Substitutions in a nanobody against a leucine-rich repeat protein

The target is a leucine-rich repeat-containing protein from Paenibacillaceae, possibly a single domain of it.

Target sequence: MLGQLVNLRTLELEEVSLSNLEFLRNCPNLQRVKLKDSSIQDASALAMLESLHSLELSGCPNLGKLEELGKSASLRKITASFAQFALLKDRFDRKIDFSTITGSMTDEEDEIWYAYLKS

Starting nanobody, numbered sequentially along the chain: QVQLVESGGGLAKPGGSLRLSCVATGTDLLILLGGWYRQAPGKDRELVAEISLDGTANYADSVKGRFTISRDDAKNAVYLQMSDLKSEDTAVYYCNIMALPFSGTRARSGDYWGQGTRVTVSS

Structure prediction before any mutation:
């Protein structure tokens, strides 16, 4: 059963409430993860995925330990809210594609975001 | 397609025990969160117990110390051991699982509900 999870490349979680994502240890080849309308107390296992390229977050204001994503060597693209962008933007040793922000931004937030995109 | 098969309900006397079973069938899957809800006539559905993938369980205050939720991932099953039953436990019990069915390279979570099993506690 768990050996079949090694083949997963894409995972979508919608409307889940979980304490952690430790089951991802069984999915080492994931490349794309989408979280929608979900709450996770400890999301740090996402940082341990060796092949994770893109992460899409929508409707997920309660993702704990999301700052640990900075430890990921593989992430290149993140779709997130402005608050999550602000948390993450300076935590990587490389520029991350944050070209899509979910939800609304104030004028001040929009200026911060555009400055990042231009840099 | 994921289907939930519930069993183990029925009649019990006060102080008795019943064991509810919920088995997910139809495809390969991982249970992310399993739970039991109950609904007595004329009342809202309420959470009784839930168990996460790492084995952590949460219980309604009204059943703490009397009910135990467990899971068997080899059988894709979630169980509710009900002990020291009371008349207030009389209800239809519903299995609920948040599961991750998988096929090929993609998986998408889903929320699944059983049809319900009646539990009646009467002297």
């Amino acid at each position: 059963m768990l050996g079949q999870l090694v083949n997963l490349r894409t995972l979508e979680l919608e409307e889940v409430s979980l304490s952690n994502l430790e089951f991802l240890r069984n999915c080492p080849n994931l490349q794309r993860v989408k979280l929608k309308d979900s709450s996770i107390q400890d999301a740090s296992a996402l940082a341990m995925l060796e092949s994770l390229h893109s992460l899409e977050l929508s409707g997920c204001p309660n993702l704990g330990k999301l700052e640990e994503l900075g430890k990921s060597a593989s992430l290149r693209k993140i779709t997130a809210s402005f608050a999550q962008f602000a948390l993450l933007k300076d935590r990587f040793d490389r520029k991350i594609d944050f070209s899509t922000i979910t939800g609304s931004m104030t004028d001040e937030e929009d200026e911060i975001w555009y400055a990042y995109l231009k840099s | 397609q994921v289907q939930l098969v519930e069993s183990g309900g029925g009649l019990a006397k006060p102080g008795g025990s019943l064991r509810l079973s919920c088995v997910a069938t139809g495809t390969d899957l991982l249970i992310l969160l399993g739970g039991w809800y109950r609904q007595a006539p004329g009342k809202d559905r309420e959470l009784v117990a839930e168990i996460s993938l790492d084995g952590t369980a949460n219980y309604a205050d009204s059943v703490k110390g009397r009910f135990t939720i467990s899971r068997d991932d080899a059988k894709n099953a979630v169980y509710l051991q009900m002990s020291d039953l009371k008349s207030e436990d009389t209800a239809v019990y519903y299995c609920n699982i948040m599961a991750l069915p998988f096929s090929g390279t993609r998986a998408r979570s889903g929320d699944y509900w059983g049809q319900g099993t009646r539990v009646t506690v009467s002297s």

All structures and binding changes here come from computational prediction, and none was measured in the lab.

The first candidate carries T105V in CDR3, where the threonine lies against target Arg9 and makes backbone hydrogen bonds with Arg9 and Thr10. Here the substitution raises predicted binding, and it enters the baseline. Valine keeps those contacts, while binder Asp28 gains a hydrogen bond to target Gln4 and binder Leu30 reaches target Met1. Valine has threonine's branched shape and favors an extended backbone, so it may steady the pairing with the target's strand.

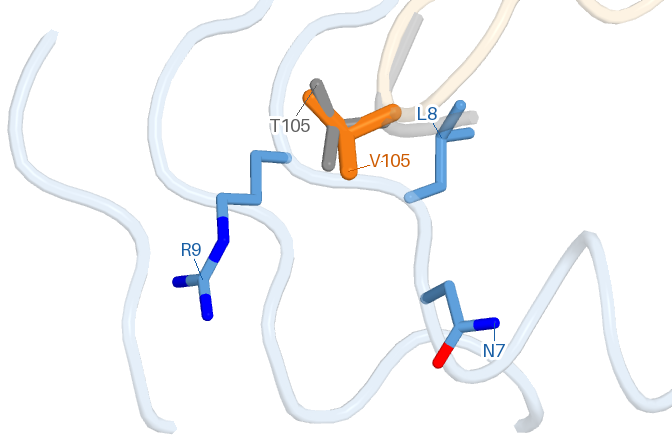
T105V beside target Asn7, Leu8 and Arg9, with the old side chain in gray, the new one in orange and target residues in blue. The close-ups each come from a single predicted structure, whose polar contacts are dashed; the text follows the consensus of the predictions, so the two can differ.

D54E lengthens a CDR2 aspartate that only grazes target Asn20. Predicted affinity turns out essentially unchanged, and the baseline keeps aspartate. Glutamate makes the same marginal contact, which suggests that little depends on the length of this side chain.

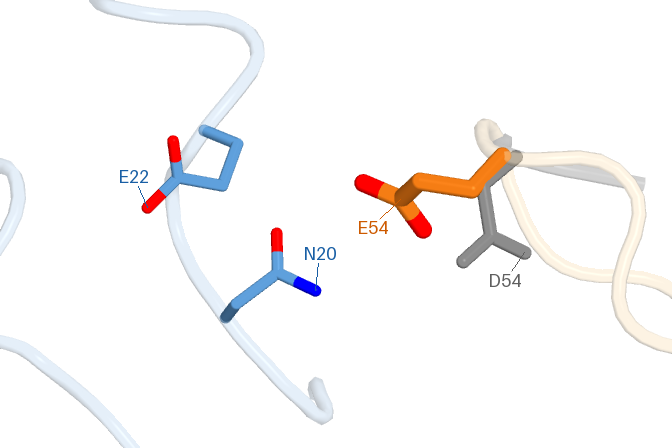
D54E with target Asn20 and Glu22.

L100Y replaces a CDR3 leucine that rests on target Leu11. Per the model, it probably lowers affinity sharply. No reliable bound arrangement emerges, so there are no new contacts to read. A reasonable guess is that the space around the leucine cannot take a rigid ring with a polar tip.

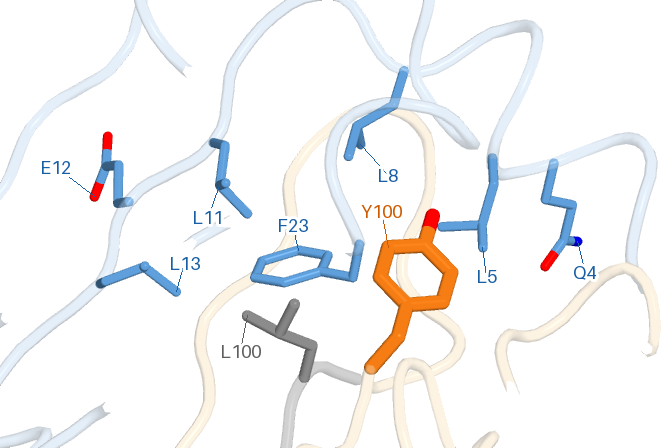
L100Y among target Leu5, Leu8, Leu11, Leu13 and Phe23.

M98Y/G104Y puts two tyrosines into CDR3, where the methionine contacts target Val16 and the glycine just brushes target Gln4. Here the pair greatly lowers predicted binding. Binder Tyr98 hydrogen-bonds to the backbone of target Glu14 and lies against Glu15 and Val16, and binder Tyr104 meets target Asn7, but binder Leu30 loses target Met1. The added bulk, or the loss of glycine's flexibility, may strain the loop; the two effects cannot be separated.

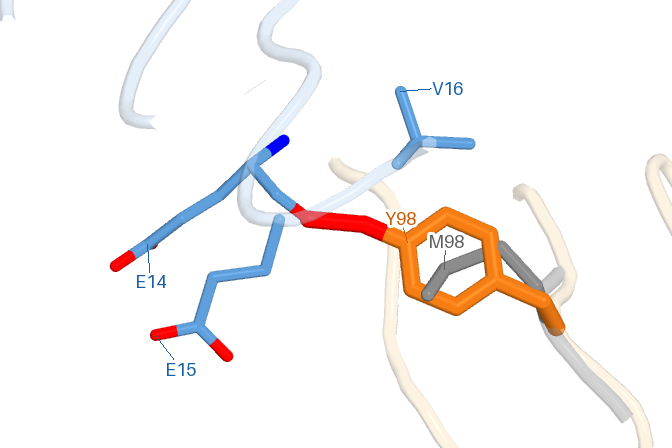
M98Y with target Glu14, Glu15 and Val16.

M98S/V105N changes the methionine on target Val16 together with the valine paired with target Arg9 and Thr10. Computed affinity turns out much lower. Binder Ser98 finds no lasting contact, and the nanobody shifts, with its Asn105 now hydrogen-bonding to target Thr10 and pairing with the Glu12 backbone. Binder Arg106 gains a salt bridge to target Glu12, and binder Leu32 trades target Phe23 for Leu18. Meanwhile binder Leu100 loses target Leu11, and binder Phe102 loses target Gln4. The strand pairing appears to have slipped out of register, probably at the expense of hydrophobic packing.

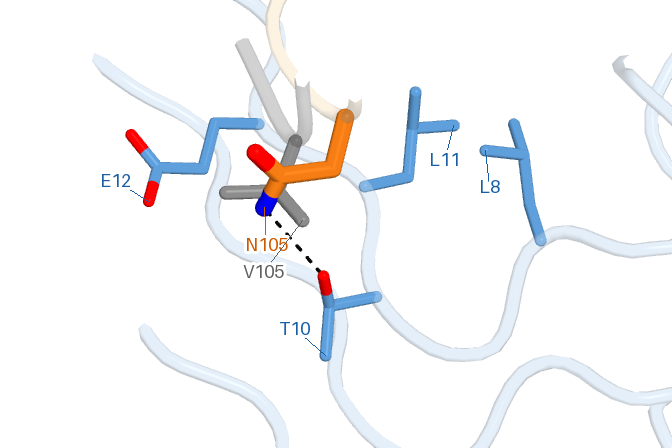
V105N with target Leu8, Thr10, Leu11 and Glu12, the old binder superposed on the new pose.

S109I alters a CDR3 serine that pairs with the backbone of target Glu12, touches Leu13 and hydrogen-bonds to the Glu14 backbone. The model suggests a large loss of affinity. Isoleucine keeps the first two interactions but lacks the bond to target Glu14, the nanobody shifts, and binder Arg108 no longer lies against target Glu12. A branched side chain may be too wide this close to the paired strands.

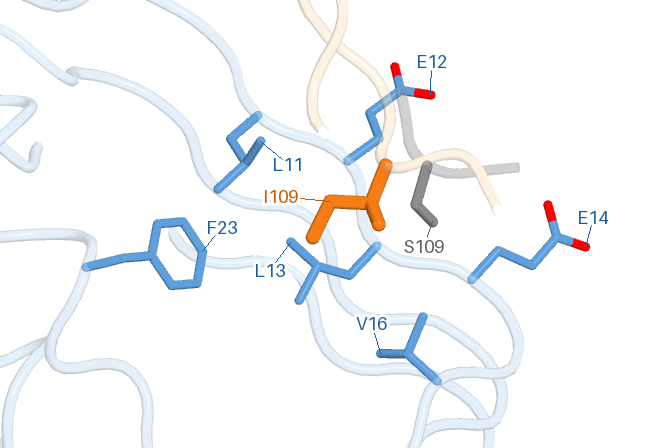
S109I with target Leu11 through Glu14, Val16 and Phe23.

L29W/F102Y changes a CDR1 leucine that skims target Met1 and a CDR3 phenylalanine nestled among target Met1, Gln4, Leu5 and Leu8. Here predicted binding falls steeply. The tryptophan makes no stable contact, the tyrosine retains only target Gln4 and Leu5, and binder Leu30 comes off target Met1. A hydroxyl may be unwelcome in this largely nonpolar patch, although the tryptophan could share the blame.

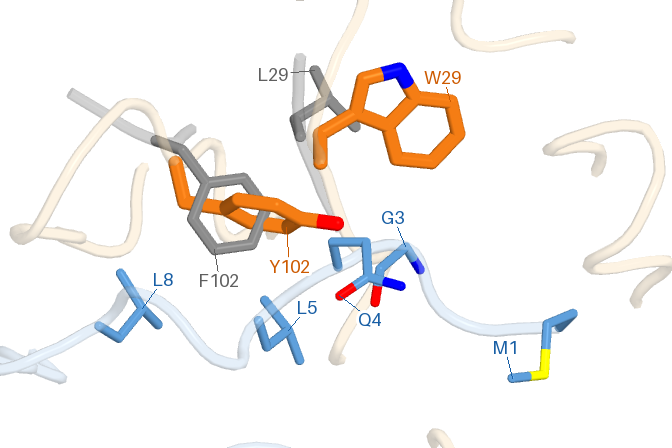
L29W/F102Y with target Met1, Gly3, Gln4, Leu5 and Leu8.

S109K returns to the serine that runs alongside target Glu12, Leu13 and Glu14. Modelled affinity turns out far lower. Lysine preserves the hydrogen bonds and adds packing against target Glu14 and Val16, and binder Asp54 gains a hydrogen bond to target Ser19. These contacts do not explain the loss. Crowding or partial burial of the charge is possible, despite the nearby glutamates.

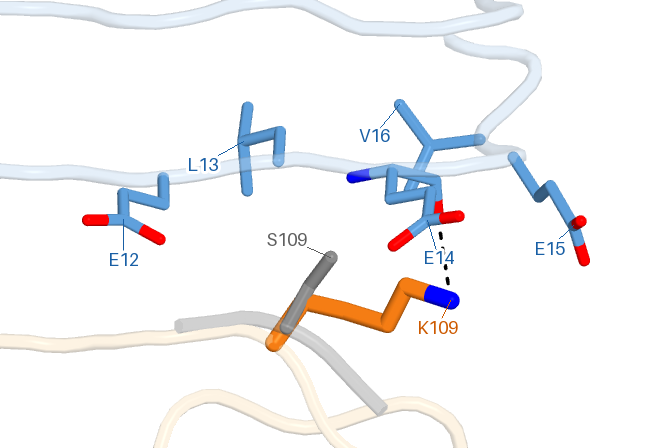
S109K with target Glu12 through Val16.

A107F/R108Y changes neighboring CDR3 residues. The alanine touches target Leu8 and pairs with the backbone of Thr10 and Glu12, while the arginine forms salt bridges with target Glu12 and Glu14. Per the model, the pair probably lowers affinity. In a shifted pose, the phenylalanine contacts target Leu5, Leu8, Leu11 and Leu13, and its backbone pairing moves along to Glu12 and Glu14. The tyrosine rests on target Glu14 but cannot form a salt bridge, and CDR1 loses contacts with target Met1, Gln4 and Phe23. The extra hydrophobic contact seems not to repay these losses.

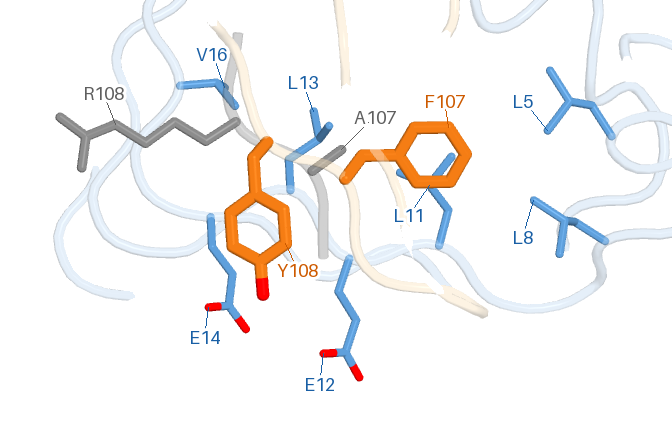
A107F/R108Y with target Leu5, Leu8, Leu11 through Glu14 and Val16, the old binder superposed on the new pose.

A107R changes only that alanine, whose methyl group sits against target Leu8. Here expected binding drops heavily, and the model cannot place the nanobody with confidence. Together with the previous candidate, this suggests that the original strand register leaves little room for a large side chain at this position.

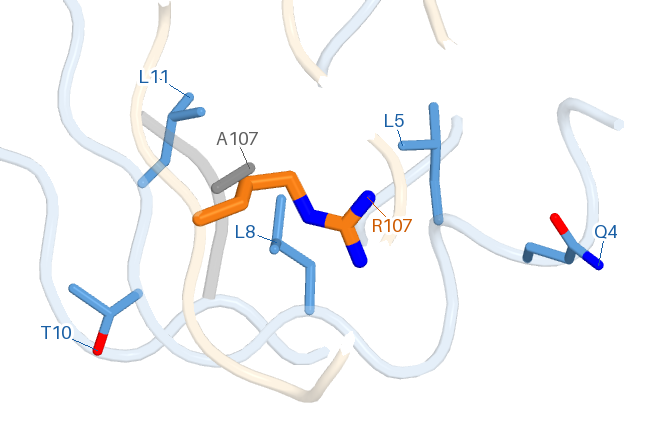
A107R with target Gln4, Leu5, Leu8, Thr10 and Leu11.

L32Y replaces a CDR1 leucine that leans on target Phe23. Predicted affinity turns out much lower, again without a trustworthy pose. Tyrosine may be too large or too polar for this hydrophobic surface.

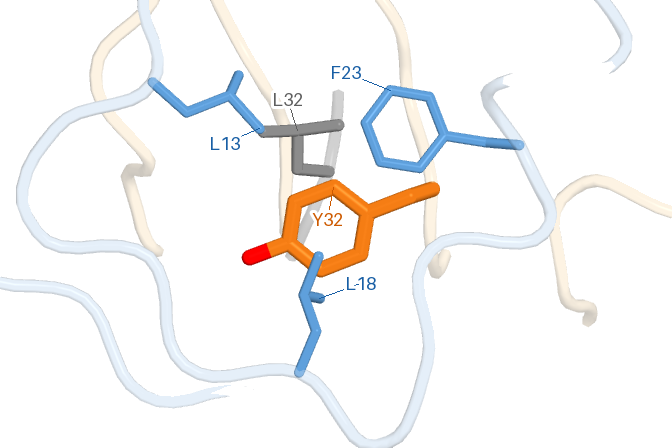
L32Y with target Leu13, Leu18 and Phe23.

L100E/S109G changes both the leucine on target Leu11 and the serine alongside target Glu12 to Glu14. The model points to a severe loss of affinity and settles on no dependable complex. A carboxylate among leucines would be costly, and glycine could loosen the strand, so either substitution might be responsible.

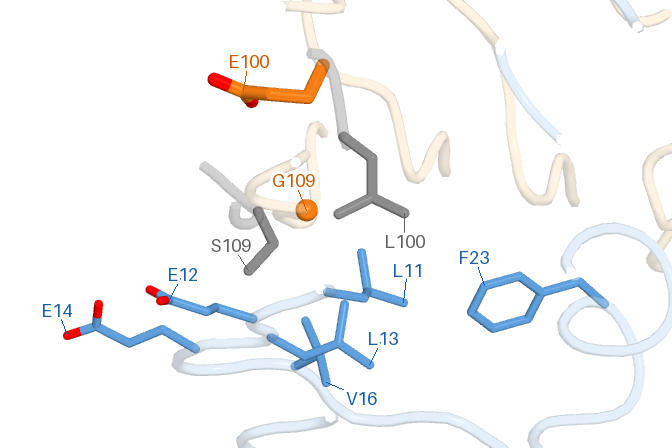
L100E/S109G with target Leu11 through Glu14, Val16 and Phe23.

M98I exchanges the methionine on target Val16 for a branched side chain. Here the substitution lowers predicted binding. Isoleucine still touches that valine, but binder Asp28 loses its bond to target Gln4, and binder Leu30 moves from target Met1 to Leu2. Methionine's flexible, unbranched chain may let the rest of the interface seat better.

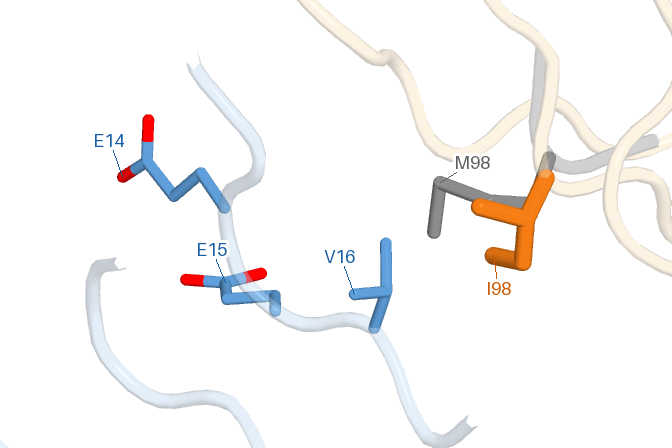
M98I with target Glu14, Glu15 and Val16.

L30M/P101V changes a CDR1 leucine that contacts target Met1 and Phe23 and a CDR3 proline with no persistent target contact. Computed affinity turns out higher, and both substitutions join T105V in the baseline. Binder Met30 keeps the leucine's partners and adds target Leu5, binder Leu32 gains target Leu18, and the binder's framework Asp73 meets target Met1. Methionine may fill the hydrophobic patch more fully. Binder Val101 also makes no steady contact, but removing proline could relax the loop, so the credit belongs to the pair.

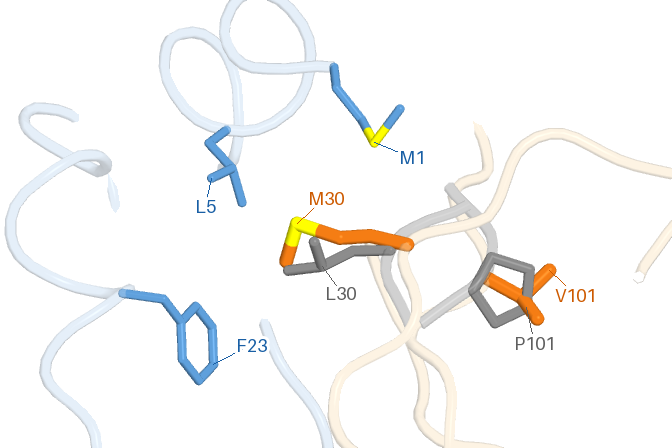
L30M/P101V with target Met1, Leu5 and Phe23.

On this baseline, L33S/S109M changes a CDR1 leucine in glancing contact with target Ser17 and the serine beside target Glu12 to Glu14. Per the model, the pair probably lowers affinity. Binder Ser33 has no steady partner. Binder Met109 keeps the pairing with target Glu12 and contacts Leu13, Val16, Leu18 and Phe23, but lacks the bond to Glu14. Although binder Met98 gains target Leu18, binder Leu32 loses it, and binder Met30 and Leu53 both lose target Phe23. The new methionine may be competing for surface that the other loops already cover, though L33S could also unsettle CDR1.

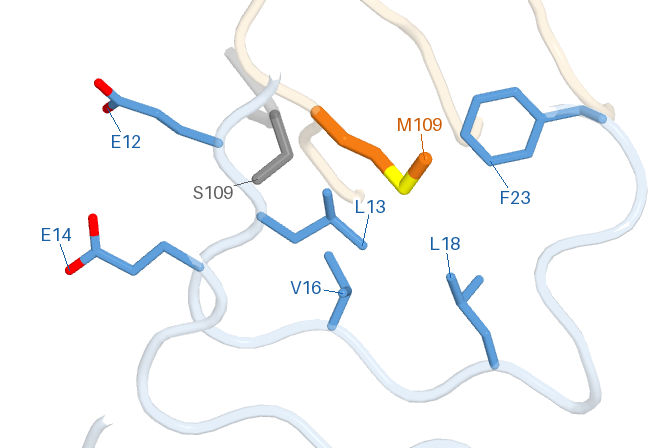
S109M with target Glu12, Leu13, Glu14, Val16, Leu18 and Phe23.

The best design overall is L30M/P101V/T105V, which has a confidently modelled interface and is predicted to bind far better than the starting nanobody.

Final sequence: QVQLVESGGGLAKPGGSLRLSCVATGTDLMILLGGWYRQAPGKDRELVAEISLDGTANYADSVKGRFTISRDDAKNAVYLQMSDLKSEDTAVYYCNIMALVFSGVRARSGDYWGQGTRVTVSS

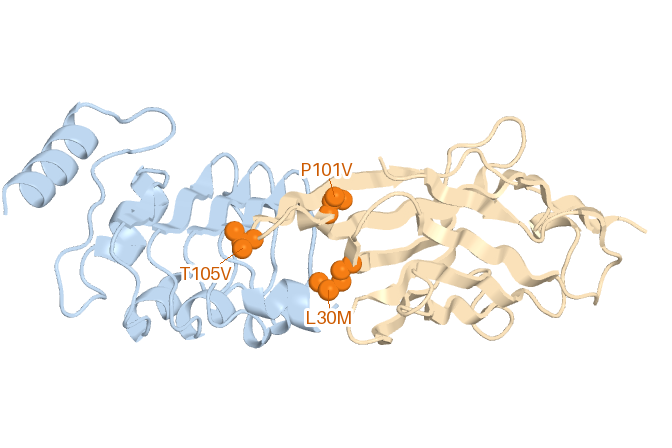
The final complex, with the target in pale blue, the binder in pale orange and side chains that differ from the start as orange spheres.

The predictions favor a binder whose CDR3 pairs, backbone to backbone, with the target stretch from Arg9 to Glu14. On the binder, that means a strand-forming valine at 105, a small alanine at 107 and serine at 109, with Arg108 supplying a salt bridge to target Glu12. Around this strand they favor well-fitted nonpolar side chains: binder Met98 on target Val16, Leu100 on target Leu11 and Phe23, and Phe102 on target Gln4, Leu5 and Leu8. Binder Met30, Leu32 and Leu53 close around target Phe23, with Met30 favored in combination with Val101.

The predictions argue against tyrosine at binder positions 32 and 100, isoleucine at 98, and larger side chains at 107 or 109. Polar replacements at 98, 100 and 102 also look unfavorable, although much of that evidence comes from paired substitutions. Added contacts are a poor guide on their own: the favored designs add packing while preserving the strand register and the hydrophobic contacts already in place.